The starting design is a 124-residue nanobody (VHH) modelled against thioredoxin from Bacteroidia, which it meets with all three CDRs and part of its framework.

Target sequence: MLYTNLNHIESAEEYARILNENENVTIICGRMGPLCIPVYRIAEELEQKYSHVKIYDMEYDNPESYFFHALPEVQNLMEIPFTIYYKNGEVVKATAGLQTKNQIIAILDKEFAAPVNA

Starting nanobody: QVQLVESGGGSVQAGGSLRLSCAASGSISSDYIMAWFRQAPGKGREGVAVIDYMEFLKDAVKGRFTISQDNAKNTLYLQMNSLKPEDTAMYYCAAIDTDADDADSDGSSPLFYWGQGTQVTVSS

Modelled complex:
């Protein structure tokens, strides 16, 4: 279990449902370690500013996370957390390891532009 | 900007204890996530423990190590009990600045500030 204020994904069924129901989704897959925790804290802050993006985490060691490990975008990535950006259920960006706030903001702004009348 | 200086390393027999300290220049309570990393010879640097509002440790040291922070002294600690030869490594204190790229920073501030490290050697 991840100790974050983010919404958690605990099953493959939840994962599929979330991607089907939401246009803009970011999923952070990791542990409670010093390389992952900063990314969770950045995401918690940005979640409040990006209401058109749904941000979830999922425990790396969850047996139900096999679909993350199967993604072509993560096959050669060697460092957690994996941060995967989905638009309309398709991966549009994936990163590995620690990121700064501005690196994450740049991806969110590029891939998930705010609605015009938001 | 923060400067970090580790101390308290040394040589100890297996089963022994050491307490590492990391003195920080300036306040560490409001601006940084504090962590301990270690690097054994021939291996990459790995996270050992992190503290923000709660303490988190890697599985191999749970129940043996404790991370704590004294904000009045701007000092981070790692209490290491029941030491094993596999704990032999250079131990590094780290401060992680999640706001480094904010408008109130110059945008070039590093995400990590590292100490020089302190050696821990555990003999069998």
């Amino acid at each position: 279990m991840l100790y974050t204020n983010l919404n958690h994904i605990e099953s493959a069924e939840e994962y599929a449902r979330i991607l089907n129901e939401n246009e803009n989704v970011t999923i952070i897959c990791g542990r409670m370690g010093p390389l992952c925790i900063p990314v969770y804290r950045i995401a918690e802050e940005l979640e409040q500013k990006y209401s058109h993006v749904k941000i979830y985490d999922m425990e790396y060691d969850n047996p139900e996370s096999y679909f993350f490990h199967a993604l072509p975008e993560v096959q050669n990535l060697m460092e957690i957390p994996f941060t995967i950006y989905y638009k309309n259920g398709e991966v549009v960006k994936a990163t590995a390891g620690l990121q700064t706030k501005n690196q994450i903001i740049a991806i969110l702004d590029k891939e998930f532009a705010a609605p015009v009348n938001a | 900007q923060v400067q970090l200086v580790e101390s308290g390393g040394g040589s100890v027999q297996a089963g022994g204890s050491l307490r590492l300290s990391c003195a920080a220049s300036g306040s560490i309570s409001s601006d940084y996530i504090m962590a301990w990393f270690r690097q054994a010879p021939g291996k990459g640097r790995e996270g050992v423990a992190v503290i923000d509002y709660m303490e988190f440790l890697k599985d191999a040291v749970k129940g043996r190590f404790t991370i704590s922070q004294d904000n009045a002294k701007n000092t981070l600690y790692l209490q290491m009990n029941s030491l094993k030869p596999e704990d032999t490594a250079m131990y590094y204190c780290a401060a992680i600045d999640t706001d480094a790229d904010d408008a109130d920073s110059d945008g070039s501030s590093p995400l990590f500030y590292w100490g020089q490290g302190t050696q821990v050697t555990v003999s069998s």

All structures and binding effects here are computed, not measured. Numbering runs sequentially along each chain and follows no antibody scheme.

At the centre, binder I33, F37, V50 and I96 cover a largely nonpolar patch formed by target G33, P34, L35, I37 and P38. On one side, CDR2 pairs D52 with target R41 and lays F56 against target Y3, M32 and I37. On the other, CDR3 follows the target from L98 to N102. This design is the first lead, and each variant is built on the current lead.

D99N/D101E alters CDR3, where D99 forms a salt bridge with target K101 near the like-charged E45, and D101 hydrogen bonds to target T100 and N102. Binding is expected to stay about level with the current lead, which is kept. Both new residues only graze the target, suggesting that the original polar contacts bring little net benefit.

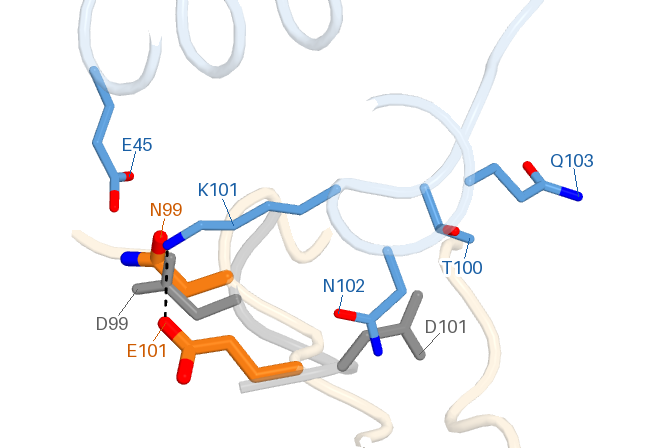
Binder D99N/D101E near target E45, T100, K101 and N102, with old side chains gray, new ones orange and target residues blue. Only one of the repeated predictions is pictured each time, with dashes for its possible hydrogen bonds; the text follows the consensus of the predictions, so the two can differ.

D52I/I96Y replaces the salt-bridge partner of target R41 and a CDR3 residue resting on target P38. Relative to the current lead, the predicted association is far weaker. No reliable pose emerges. A lost charge pair or a ring crowding the central patch could each be responsible.

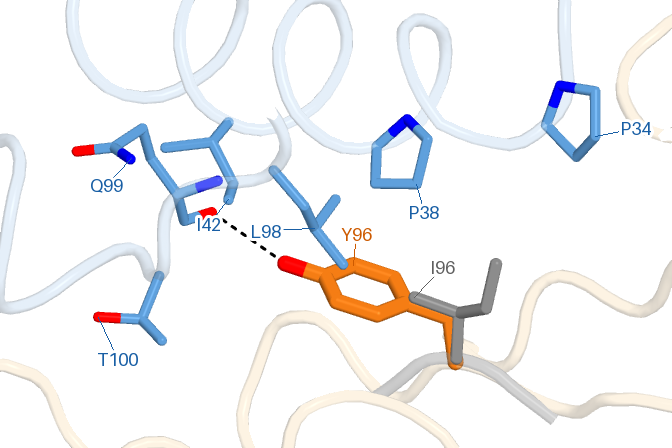
Binder I96Y near target P34, P38 and L98.

I96T/T98V changes two CDR3 residues on target P38, the second of which also touches target I42. The variant is predicted to perform better and becomes the current lead. Both positions still meet target P38, and binder A35 gains contact with target P34. The smaller residue at 96 may let the surfaces settle closer, though neither substitution can be credited alone.

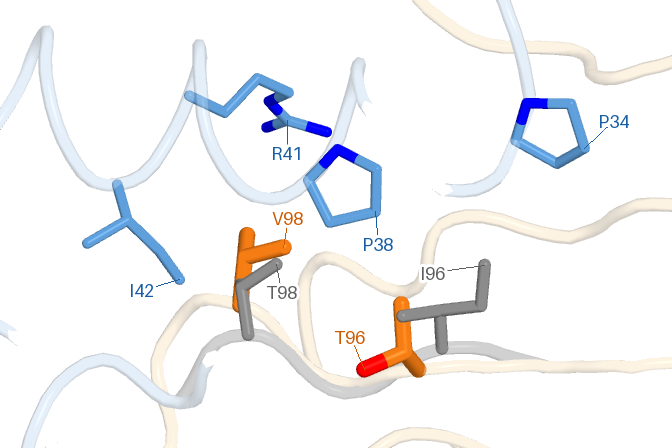
Binder I96T/T98V near target P34, P38, R41 and I42.

F56Y adds a hydroxyl to the CDR2 ring lying against target Y3, M32 and I37. Binding is expected to decrease relative to the current lead. The tyrosine keeps target M32 and I37 but loses Y3, perhaps because the ring shifts to accommodate its polar tip.

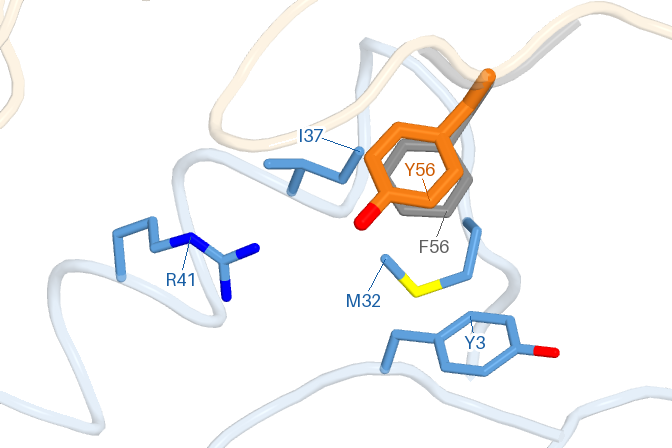
Binder F56Y near target Y3, M32 and I37.

F56M/D99Q replaces the same ring along with the aspartate near target E45. Together they greatly weaken the modelled association, and the binder cannot be placed with confidence. Since an amide at 99 was tolerated earlier, exchanging the flat ring for a flexible chain is the likelier cause.

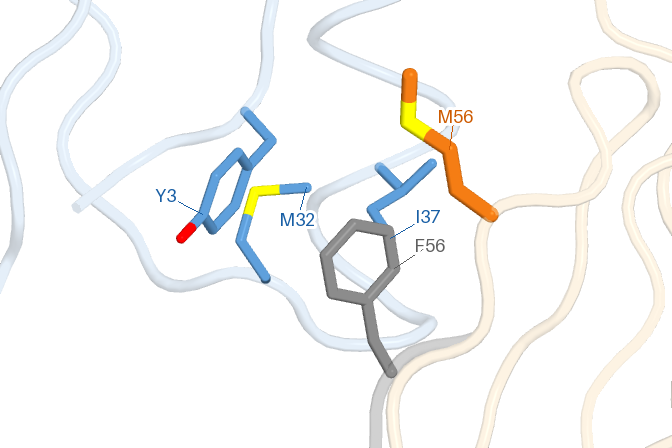
Binder F56M, overlaid on the earlier pose, near target Y3, M32 and I37.

F56L/L111P changes that ring and the CDR3 leucine covering target L98, Q99 and T100. The variant is predicted to perform far worse than the current lead, with no dependable pose. Leucine lacks the aromatic face, while proline shortens a nonpolar contact and constrains the backbone, so either could contribute.

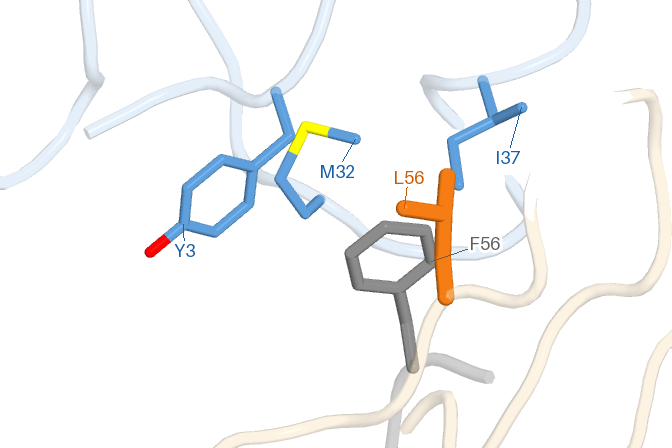
Binder F56L near target Y3, M32 and I37.

D31L/F56T combines another change to the ring with one in CDR1, where D31 only brushes target R41. Expected binding drops sharply, and the model finds no convincing pose. Threonine is probably too small and polar to stand in for phenylalanine, although the effect of D31L is not separated out.

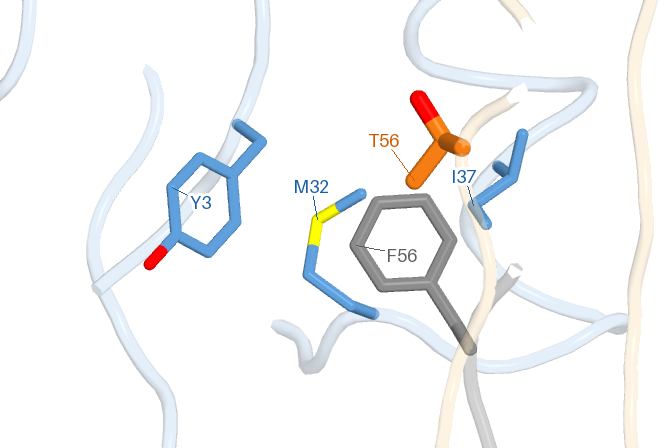
Binder F56T, overlaid on the earlier pose, near target Y3, M32 and I37.

I33Y enlarges a CDR1 residue nestled against target I37, P38 and R41. This substitution alone greatly weakens the predicted association. The pose becomes uncertain, plausibly because a long aromatic side chain cannot fit where isoleucine meets the target helix.

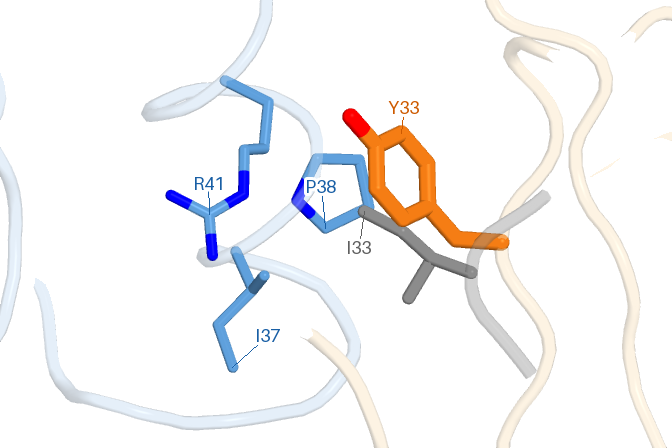
Binder I33Y near target I37, P38 and R41.

F112I replaces a CDR3 ring that touches target L35 and L98. The variant performs better in the prediction and becomes the current lead. Isoleucine retains only target L98, so the contacts do not explain the gain. A compact side chain may simply fit more easily here.

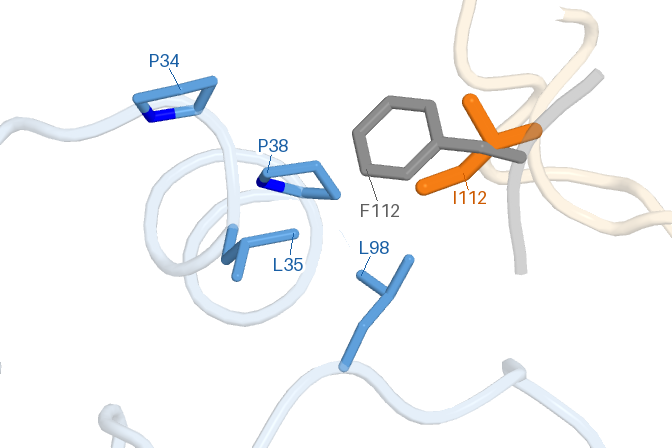
Binder F112I near target L35 and L98.

M54G/D106T removes a CDR2 side chain that skims target Y3 and changes a CDR3 residue with no lasting target contact. Binding is expected to increase, and both substitutions are carried forward. Neither new residue engages the target, but binder Y53 now rests against target T4, M32 and I37, while F56 gives up target I37. Glycine may let CDR2 rearrange, though D106T could also contribute.

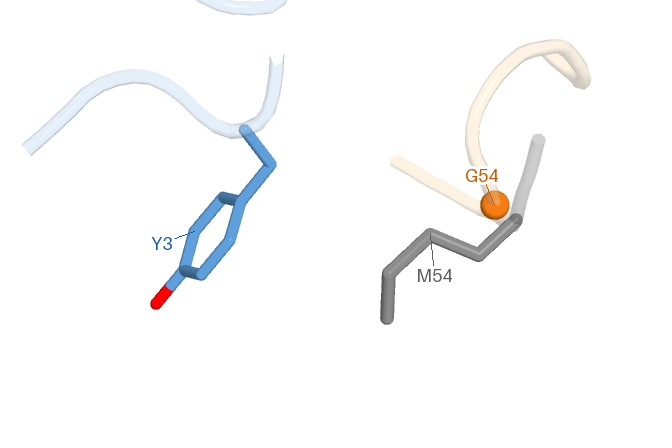
Binder M54G near target Y3.

D52N/F56L neutralizes the partner of target R41 and replaces the ring now on target Y3 and M32. Relative to the current lead, the computed association is far weaker. N52 hardly reaches target R41, and L56 keeps only target M32. Binder I33, A35 and F37 each lose a central contact as others form, including one between binder K58 and target Y3. The salt bridge and ring may together hold the binder in register.

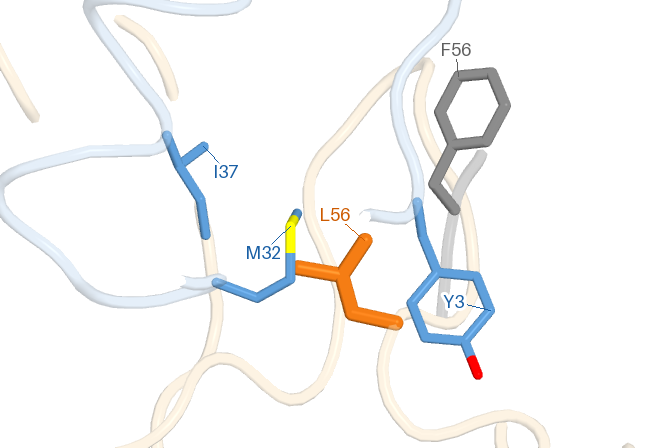
Binder F56L near target Y3, M32 and I37, with the old binder overlaid on the new pose.

T96V swaps a hydroxyl for a methyl in the residue touching target P38 and L98. The variant is predicted to perform worse than the current lead. Valine keeps target P38 but loses L98. The two side chains are similar in shape, so the hydroxyl may help position this part of CDR3.

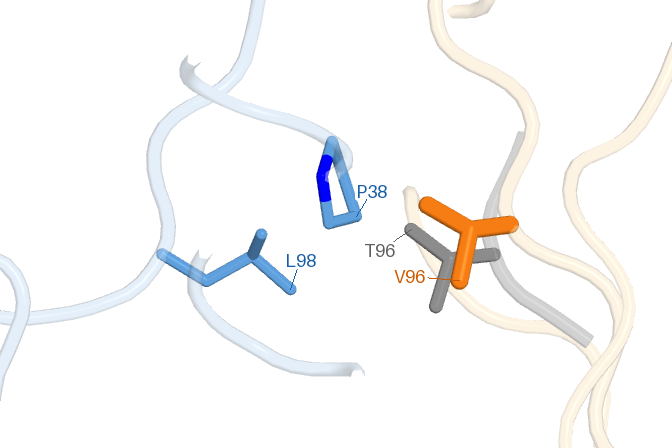
Binder T96V near target P38 and L98.

D99W/D102H replaces two CDR3 aspartates, the first paired with target K101 and the second just reaching target N102. Binding is expected to fall steeply, and no trustworthy pose remains. Losing the charge at 99 was tolerated before, which points to the bulk of tryptophan or to the change at 102.

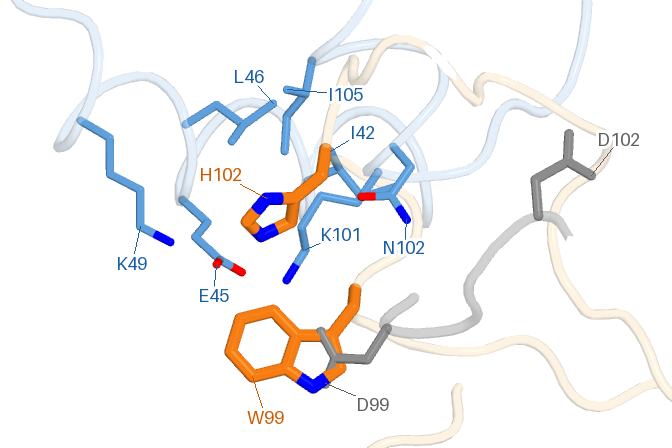
Binder D99W/D102H, overlaid on the earlier pose, near target E45, K101 and N102.

Y53L/G107D changes a CDR3 glycine without stable target contact and a CDR2 tyrosine that spans target T4, M32, I37, Y40, R41 and E44. The tyrosine also hydrogen bonds to target E44 and the R41 backbone. The pair weakens the predicted association. Neither new residue holds a contact, so the lost tyrosine interactions are a plausible cause.

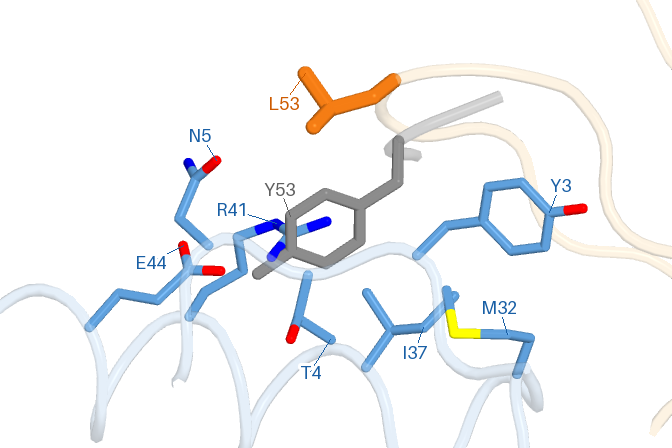
Binder Y53L near target T4, M32, I37, R41 and E44.

Y53R/D99S replaces the same tyrosine and the aspartate lying near target E45 and K101. The variant is predicted to perform better and becomes the current lead. R53 forms a salt bridge with target E44, despite the nearby positive charge of target R41. S99 only grazes target K101, and binder A35 loses its packing against target P34. The new charge pair, relief of repulsion from target E45, or both may outweigh the lost contacts.

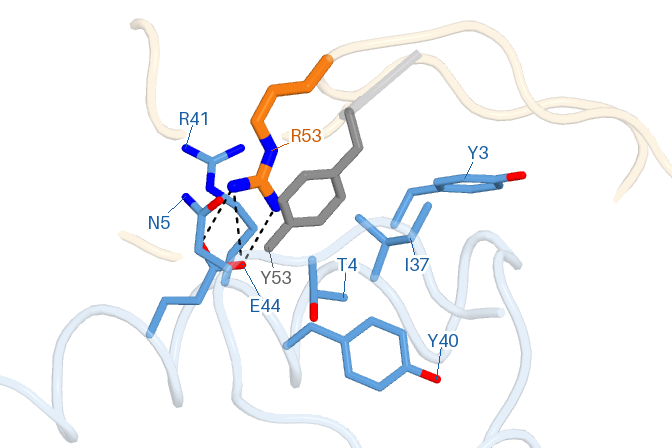
Binder Y53R near target Y40, R41 and E44.

A35R/S99H enlarges two small residues that lightly touch target P34 and K101, respectively. Expected binding falls far below that of the current lead, with no well-defined pose. A long, charged arginine probably fits poorly against the nonpolar centre, though the histidine may share the blame.

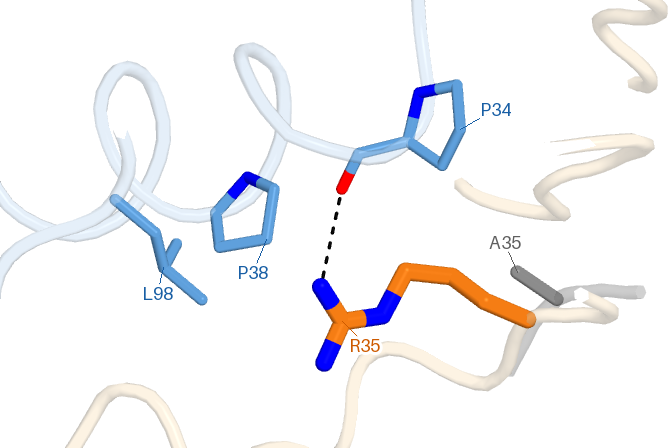
Binder A35R near target P34, P38 and L98.

L57A/T96I trims a CDR2 leucine with no persistent target contact and restores isoleucine where threonine meets target P38 and L98. The modelled association is far weaker than that of the current lead. I96 keeps only target P38, and binder V98 loses target I42. These modest changes hardly account for so large a drop.

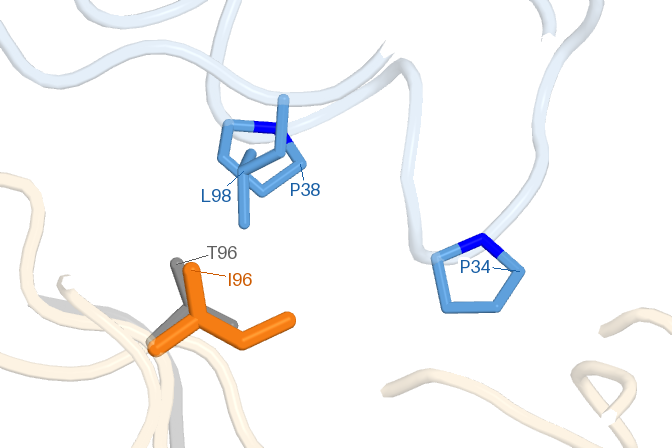
Binder T96I near target P34, P38 and L98.

K58D/T96I makes the same change at 96 and reverses the charge of a CDR2 residue that has no regular target contact. The variant is predicted to perform about on par with the current lead, which is kept. I96 now touches target P34, P38 and L98, while binder V98 loses target R41. Isoleucine can evidently be accommodated, so L57A is the likelier cause of the previous drop, perhaps through lost support for CDR2. Compensation by K58D is also possible.

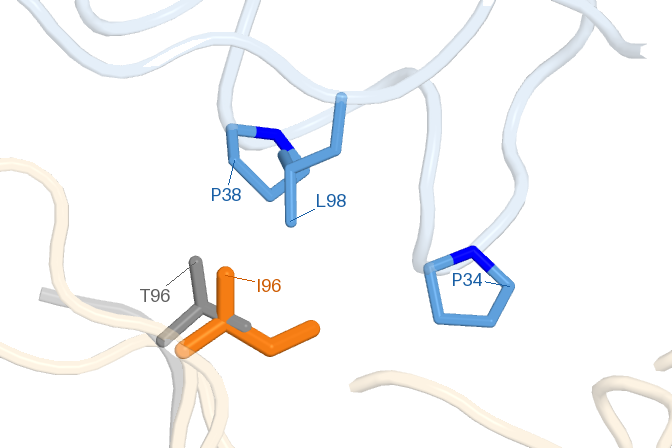
Binder T96I, from K58D/T96I, near target P34, P38 and L98.

The best design overall carries Y53R/M54G/I96T/T98V/D99S/D106T/F112I. It is predicted to bind far better than the starting nanobody, with a confidently modelled interface.

Final nanobody: QVQLVESGGGSVQAGGSLRLSCAASGSISSDYIMAWFRQAPGKGREGVAVIDRGEFLKDAVKGRFTISQDNAKNTLYLQMNSLKPEDTAMYYCAATDVSADDADSTGSSPLIYWGQGTQVTVSS

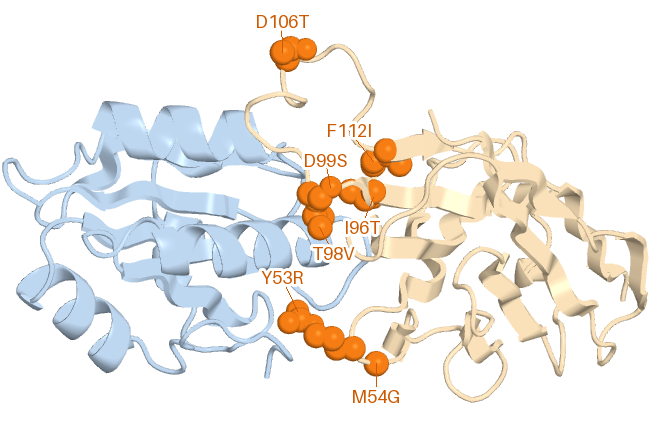
The final complex, with the target pale blue, the binder pale orange and side chains that differ from the start as orange spheres.

Against this target, the predictions favor close nonpolar coverage of target G33 to P38, supplied by binder I33, F37 and V50, with a small residue at 35. In CDR2 they favor an acid at 52 facing target R41 and phenylalanine at 56 against target Y3, M32 and I37. Every variant that replaces either fares worse, although only F56Y does so in isolation. Position 53 appears to suit a side chain that can bond to target E44, as tyrosine and arginine do beside G54.

In CDR3, the predictions favor compact side chains: T96 and V98 against target P38, and L111 and I112 against target L98. Binder A100 adds a backbone hydrogen bond to target K101, and the salt bridge from position 99 appears dispensable. They disfavor tyrosine at 33 and valine at 96. On the weaker evidence of paired substitutions, they also argue against bulky residues at 35, 96 and 99, proline at 111, and trimming L57.